The starting design was a 64-residue minibinder that lay with two helices against its target, a metallo-beta-lactamase superfamily protein from leotiomyceta. All structures and outcomes described here were predicted by computation, and none was measured in an experiment.

Target sequence: MVIGGVEYQYAPALYENGWKVRFPPTDDGNGLPATRVEFAALPSSNVMDLDGHHIKFYDAPHGDTDANSFLHLPELGLVVAGDIVYNGDCHQWLGEASTSEKRARWLEALSQIGALNPKTVVPGHTFTPALEANEAIARSMLESTKEYIQRFEEELKKVETKEELFERMQSWQPRWNTVLLIQGCAANIRAK

Starting binder sequence: MRYTREEIARMAKESVREQFRVLEDAEARGDFASAEDEIRRLERRIQLLLRAEATGLDTSDLDL

Computed backbone of the complex, before any changes:
């Protein structure tokens, strides 16, 4: 099953030129799929049946892109969050969430997921090959994703240049992967 | 030792500035494909330099 927000992330040019170059497929499945996913329209009822389990889908206000969705499997306590949720091991993509309104909508999407009280959240971005599936880790990922957005907004107010913004964010989380941070800094300084 | 921590920090800043320029030029031309190899090279270089700076690892054998 494919959600509308996933379609944007797999647009041919963005996938081939950006994401696949940065996150190549791996034998253990921790990278991007080797082939582009084909999309289909979701049912009008926002509920599907998969092997006897109800899957609810949601159009999110925003994630790290303009078009995000997530899946909820209530019987499993599972949310498949896509790029709304990060694992806290890489700097988040704010190149498209480059206005305070878009970032507020991303925070709203995180609140919607949190309100479902999931046992397990599958993030869209992680460099951790084997995530544990437990409620504490799910909560931690939601909190980490939110904290990043808020910190980015705080630091953006304090600086004049994209280089200053990059330095502040990188110094705050110096071991996190920075592949997404450079363009995000440039876009947000331009949008100030 | 090939590079001091201070040299690593300076090289990281220079590489980040160069990546800003490369991305900005590609965006202005509407042509990221022509810059793809340089973008990837700089990303790897930046990640390596920043990790070395953050961890204090000896960089004497690194090909930078």

On the binder's helix 1, V16 rested on target F166, Q19 on target I182 and L23 on target Q183. Binder F20 was nestled among target K162, E163, I182, C185 and A186, while binder E27 formed a salt bridge with target R190. On helix 2, E43 lay against target V179, and Q47 touched target N177 and hydrogen-bonded to target T178, including its backbone. Farther along, binder L50 met target F166 and Q170, and binder A54 met target P174.

Each step made one or more changes to the best design so far, called the incumbent, and was judged against it.

## Step 1: E43D

The E43D variant's predicted affinity rose above that of the starting design. Binder E43, on helix 2, had lain against target V179, whereas the shorter aspartate only grazed target V179 and I182. Aspartate keeps the negative charge but has one less methylene, so it may have eased the cost of holding a carboxylate near these nonpolar side chains. The contacts alone did not explain the gain. E43D was carried forward.

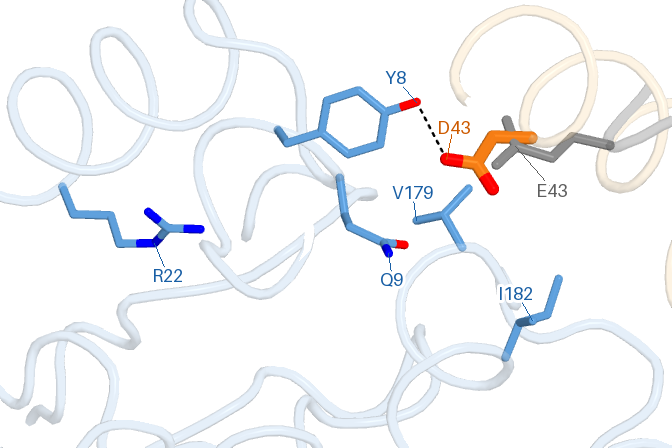
E43D near target V179 and I182, with the old side chain in gray, the new one in orange and the target's residues in blue. Throughout, dashed lines are the polar contacts of just the one model drawn; only those that persist from model to model count as bonds in the text.

## Step 2: L23H+E24W+R40Q

In terms of binding the target, L23H+E24W+R40Q was predicted to make the binder far inferior to the incumbent. The variant could not be placed reliably, so only the old contacts offered clues. On helix 1, L23 had leaned on target Q183 and E24 had formed a salt bridge with target K162; R40, on helix 2, had no steady partner. Histidine is more polar than leucine, and tryptophan replaces a complementary charge with a bulky ring. Either might have hurt, but the three changes could not be separated, and none was kept.

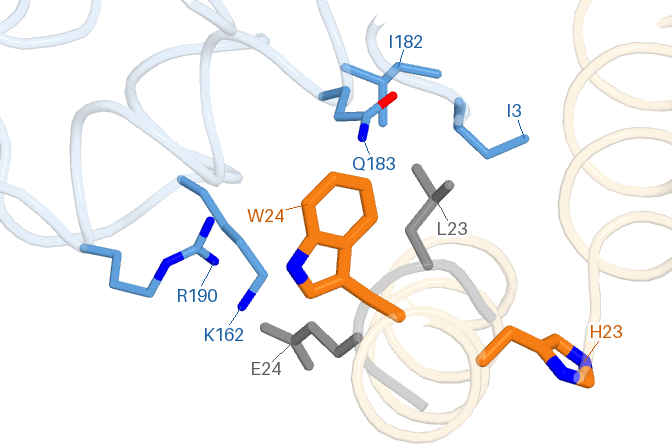
L23H and E24W overlaid on the incumbent's pose, near target K162, I182, Q183 and R190.

## Step 3: D43H

With D43H, the prediction was much worse binding, and no dependable pose emerged. Binder D43 had only brushed target V179 and I182, so there was little contact to lose. More plausibly, the imidazole ring fitted poorly here or the negative charge was missed. A lightly touching position could evidently still be selective. D43 stayed.

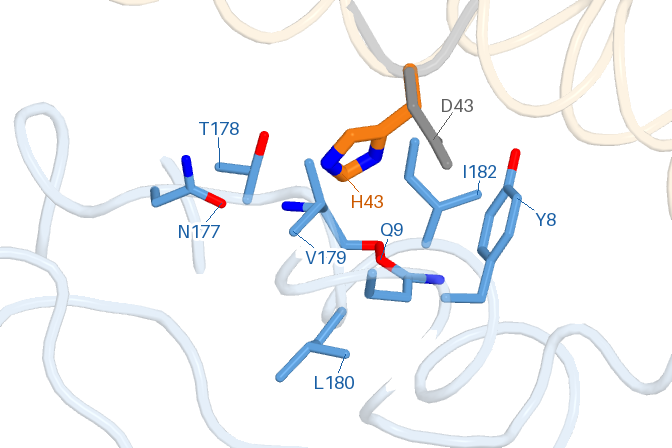
D43H overlaid on the incumbent's pose, near target N177, T178, V179 and I182.

## Step 4: V16I+F20Y+L50Q

Binding-wise, the V16I+F20Y+L50Q variant was predicted to be severely impaired, and its position on the target was uncertain. Binder V16 and L50 had both touched target F166, with L50 also reaching target Q170 and T178. Binder F20 had sat among target K162, E163, I182, C185 and A186.

Isoleucine adds bulk, while tyrosine and glutamine add polar groups that are costly to bury without hydrogen-bond partners. Together they may have spoiled a largely nonpolar contact surface, though no single change could be blamed. The incumbent was retained.

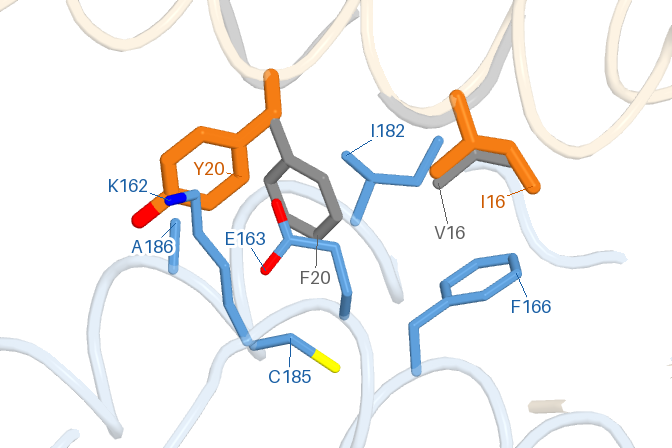
V16I and F20Y overlaid on the incumbent's pose, near target F166, I182, C185 and A186.

## Step 5: F20D+E27M+A33E

The predicted affinity of F20D+E27M+A33E sank far below the incumbent's, with no trustworthy pose. F20D exchanged a well-enclosed ring for a small charged group, in a spot bordered by target I182, C185 and the like-charged E163. E27M removed the acid that had paired with target R190, and A33E altered a helix 2 position without steady target contact. Chemistry made F20D the leading suspect, but it was not tested alone. All three were dropped.

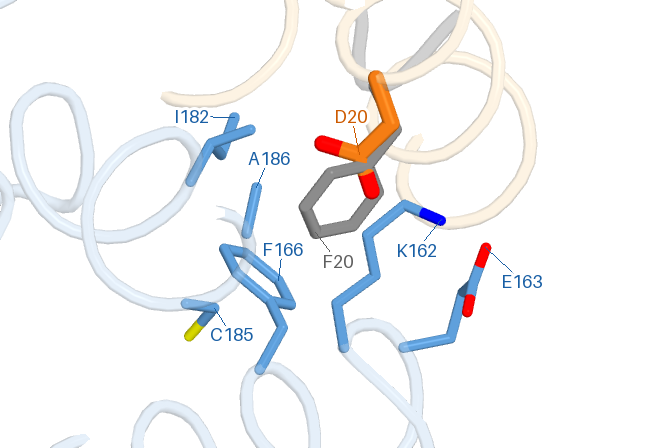
F20D overlaid on the incumbent's pose, among target K162, E163, F166, I182, C185 and A186.

## Step 6: L23M+E36Q+L50F

For binding the target, L23M+E36Q+L50F was predicted to make the binder far superior to the incumbent. Binder L23 had touched target Q183, and methionine kept that contact while extending to target V179 and I182. Binder L50 had touched target F166, Q170 and T178; phenylalanine gave up T178 but spread across F166, E167, Q170, S171 and P174. Position 36, on helix 2, had no steady contact before or after.

The pose also shifted. Binder K13 gained a salt bridge with target E167, and binder D43 now lay against target N177 and hydrogen-bonded to it. In exchange, binder F20 left target A186 and binder E27 lost its bridge to target R190.

A flexible methionine and a broad aromatic ring plausibly covered this surface better than two leucines, although the credit belonged to the set as a whole. All three changes entered the new incumbent.

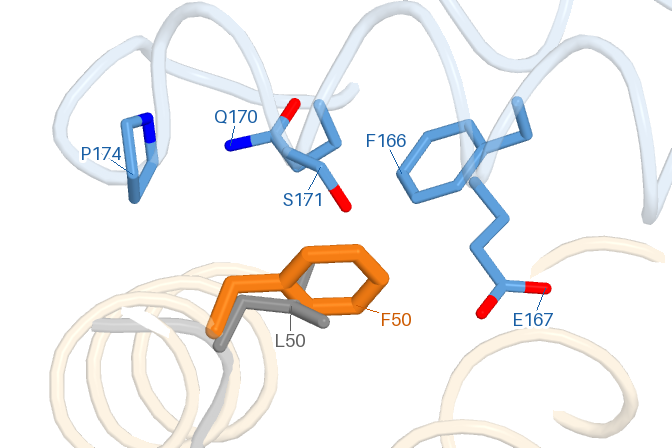
L50F beside target F166, E167, Q170, S171 and P174, with the old binder overlaid on the new pose.

## Step 7: E24D

The E24D variant was expected to bind the target much worse. Aspartate preserved the salt bridge from helix 1 to target K162, but contacts disappeared elsewhere: binder F20 lost target C185, binder M23 lost target V179, and binder D43 lost its hydrogen bond to target N177. Perhaps the shorter side chain could reach the lysine only at some cost to the surrounding fit. The same shortening had been favored at position 43, so even a conservative swap depended on its setting. E24 stayed.

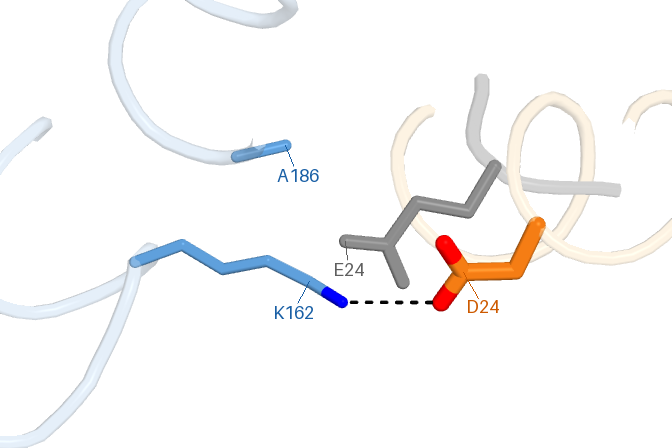
E24D beside target K162 and A186.

## Step 8: Q19A

Predicted binding was essentially unchanged in the Q19A variant. Alanine on helix 1 still touched target I182, as glutamine had, and neighboring binder F20 regained contact with target A186. This suggested that the part of residue 19 nearest the backbone was enough, and that the amide contributed little. With no clear advantage, the change was not adopted.

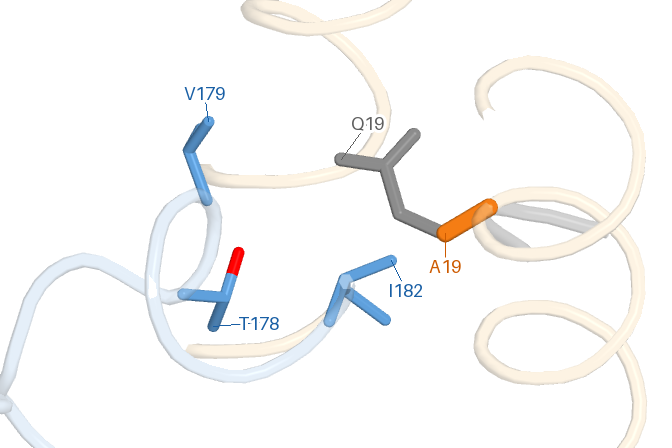
Q19A beside target T178, V179 and I182.

## Step 9: Q19D+Q47L+R51K

The Q19D+Q47L+R51K variant's computed affinity fell far below the incumbent's, and its placement was unresolved. Binder Q19 had touched target I182, where an aspartate would bring charge close to a hydrocarbon. On helix 2, Q47 had lain along target R175 and W176, and leucine removed its polar end from this loop. Binder R51 had rested against target R175 despite their like charges, and lysine kept the charge while losing the flat guanidinium group. Which change mattered remained unknown, and none was kept.

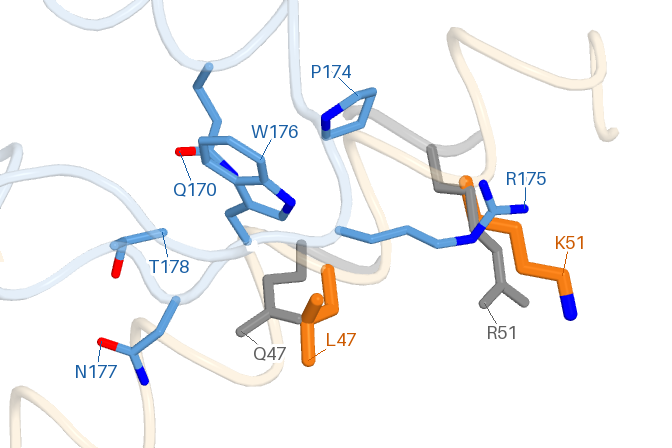
Q47L and R51K overlaid on the incumbent's pose, beside target P174, R175, W176 and N177.

## Step 10: D43Y+I46M+Q47Y

As modelled, D43Y+I46M+Q47Y left the binder far inferior to the incumbent, with no credible docking arrangement. All three changes fell on helix 2. Binder D43 had been hydrogen-bonding to target N177 and T178, including the T178 backbone. Binder I46 had met target F166 and T178, and binder Q47 had met target R175 and W176.

Two tyrosines may have crowded the loop and broken up those hydrogen bonds. That reading agreed with D43H, the other ring tried at position 43, but the changes at 46 and 47 could also have contributed. The incumbent stood.

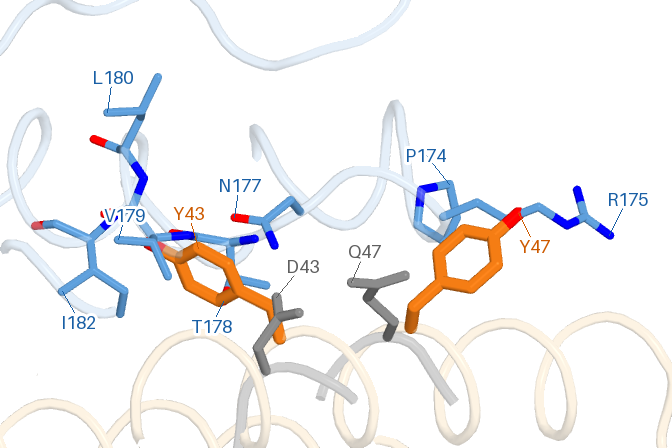
D43Y and Q47Y overlaid on the incumbent's pose, near target R175, N177, T178 and V179.

## Step 11: R17D+F20P+F32L

The forecast for R17D+F20P+F32L was much weaker binding, without a reliable pose. Binder R17 had just skimmed target E163, and binder F32 had just skimmed target Q183. Binder F20, by contrast, had engaged target K162, E163, F166, I182 and C185. Proline removes that aromatic ring and tends to disrupt a helix, while aspartate at 17 could repel target E163. F20P seemed the likeliest cause, though it was not isolated. The set was discarded.

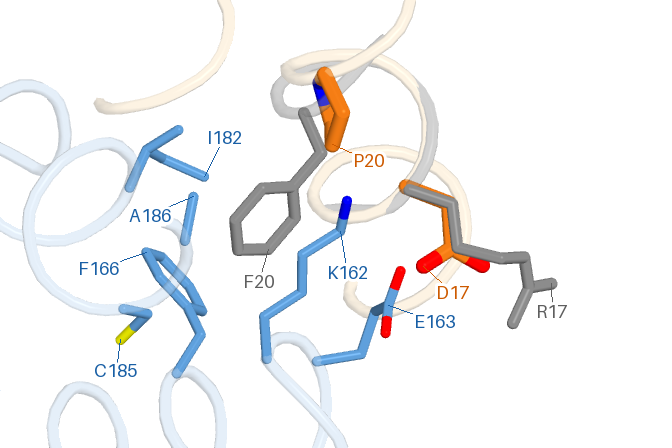
R17D and F20P overlaid on the incumbent's pose, near target K162, E163, F166 and I182.

## Step 12: I39F

In computed binding, the I39F variant was badly impaired. Binder I39, on helix 2, had made only glancing contact with target V179. Phenylalanine settled against target V179 and I182, but binder M23 lost its own contact with V179. The ring may have competed for space that methionine already used well, so a closer contact at one position brought no overall benefit. I39 stayed.

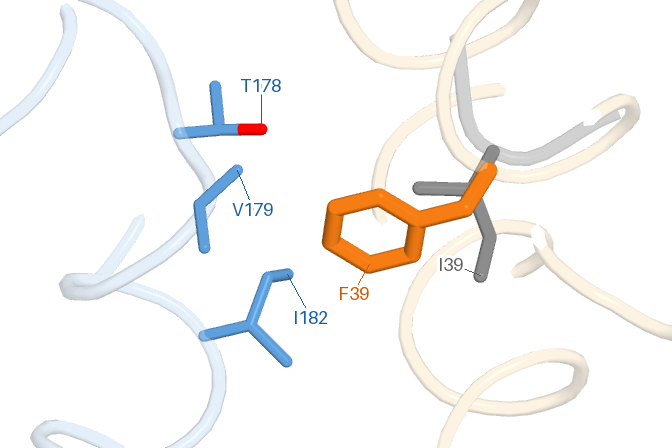
I39F beside target T178, V179 and I182.

## Step 13: D25E

The D25E variant's predicted affinity stayed about level with the incumbent's. Neither acid made steady contact with the target from this spot on helix 1. Side-chain length had mattered greatly next door at position 24, but here there was apparently no partner to reach. The change was not carried forward.

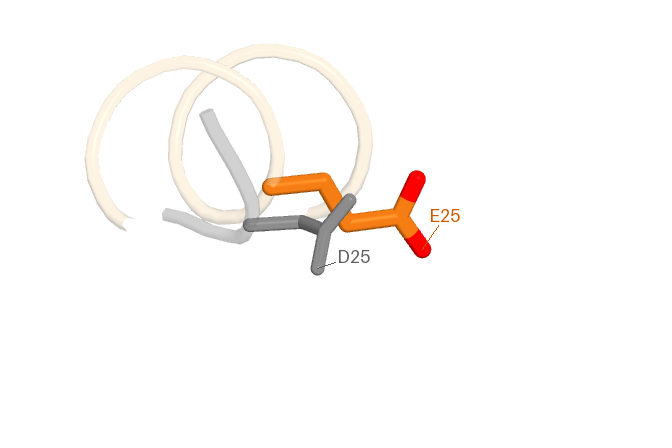
D25E, with no target residue close enough to be drawn.

## Step 14: Q19W

In terms of predicted binding, Q19W made the binder far inferior to the incumbent. Tryptophan kept glutamine's contact with target I182 and added target Q183, and the pose shifted. Binder F20 regained target A186, binder E27 paired again with target R190, and binder I46 reached target I182. However, binder K13 lost its salt bridge with target E167, and binder F20 came away from target F166 and C185.

The large indole may have levered the binder out of a better seating. Taken with Q19A, this suggested that position 19 tolerated trimming but not much added bulk. Q19 stayed.

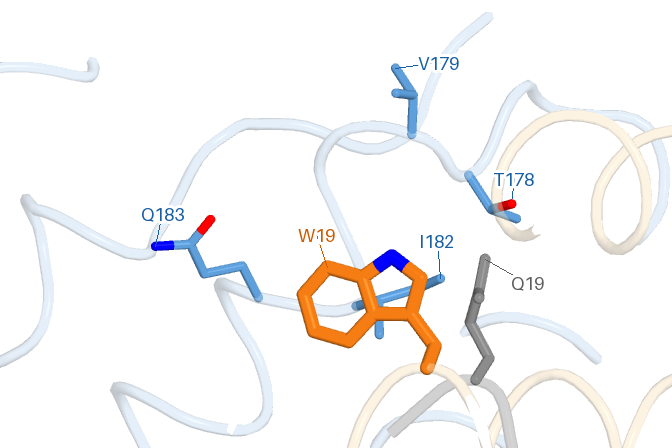
Q19W beside target V179, I182 and Q183.

## Step 15: L57A

The L57A variant was expected to bind the target about as well as the incumbent. Position 57 lay in a binder loop, and neither leucine nor alanine had a steady target partner, which was consistent with the neutral result. The change was not adopted.

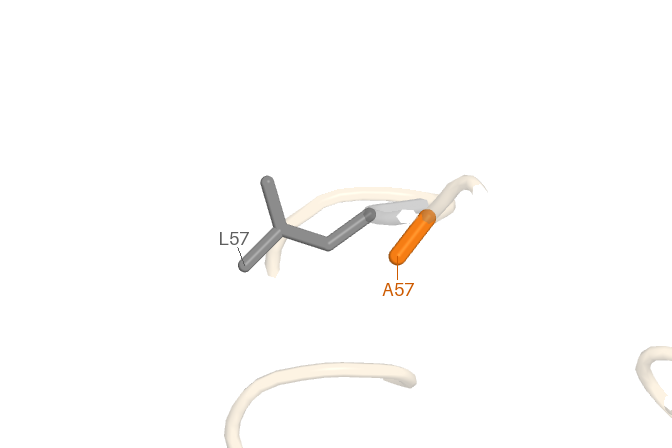
L57A, with no target residue near enough to appear.

## The final design and the target's preferences

The best design overall was the one from step 6, carrying L23M+E36Q+E43D+L50F. Its predicted binding was far better than that of the start, and its interface was modelled with confidence.

Final binder sequence: MRYTREEIARMAKESVREQFRVMEDAEARGDFASAQDEIRRLDRRIQLLFRAEATGLDTSDLDL

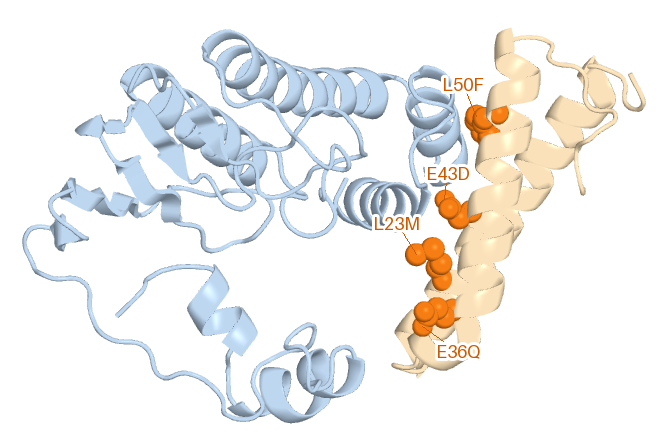
The whole final complex, with the target in pale blue, the binder in pale orange and the side chains that differ from the start as orange spheres.

The predictions favored nonpolar coverage of the target's helices around F166 and I182. Binder F20 and F50 supplied broad aromatic surfaces, supported by V16, I46 and a flexible M23 reaching target V179, I182 and Q183. Every variant that replaced F20 fared far worse, although each carried other changes, and M23 and F50 were only ever introduced together, along with Q36.

Around that core, the predictions favored polar side chains of the proper length. These were a short aspartate at binder position 43, hydrogen-bonded to target N177 and T178, and a longer glutamate at 24 for target K162. Binder K13 paired with target E167 and binder Q47 lay along the loop at target R175 and W176, though neither was tested alone. The best design did without the salt bridge to target R190, and it tolerated like charges between binder R51 and target R175 and between binder E53 and target E167.

The predictions argued against bulky rings at binder positions 19, 39 and 43, against shortening E24 and, less directly, against polar or helix-breaking replacements in the core. The changes at binder positions 25 and 57, which lacked steady target contact, made little difference. Added contacts were best judged by what they did to the rest of the interface, especially the seating of binder F20 and M23.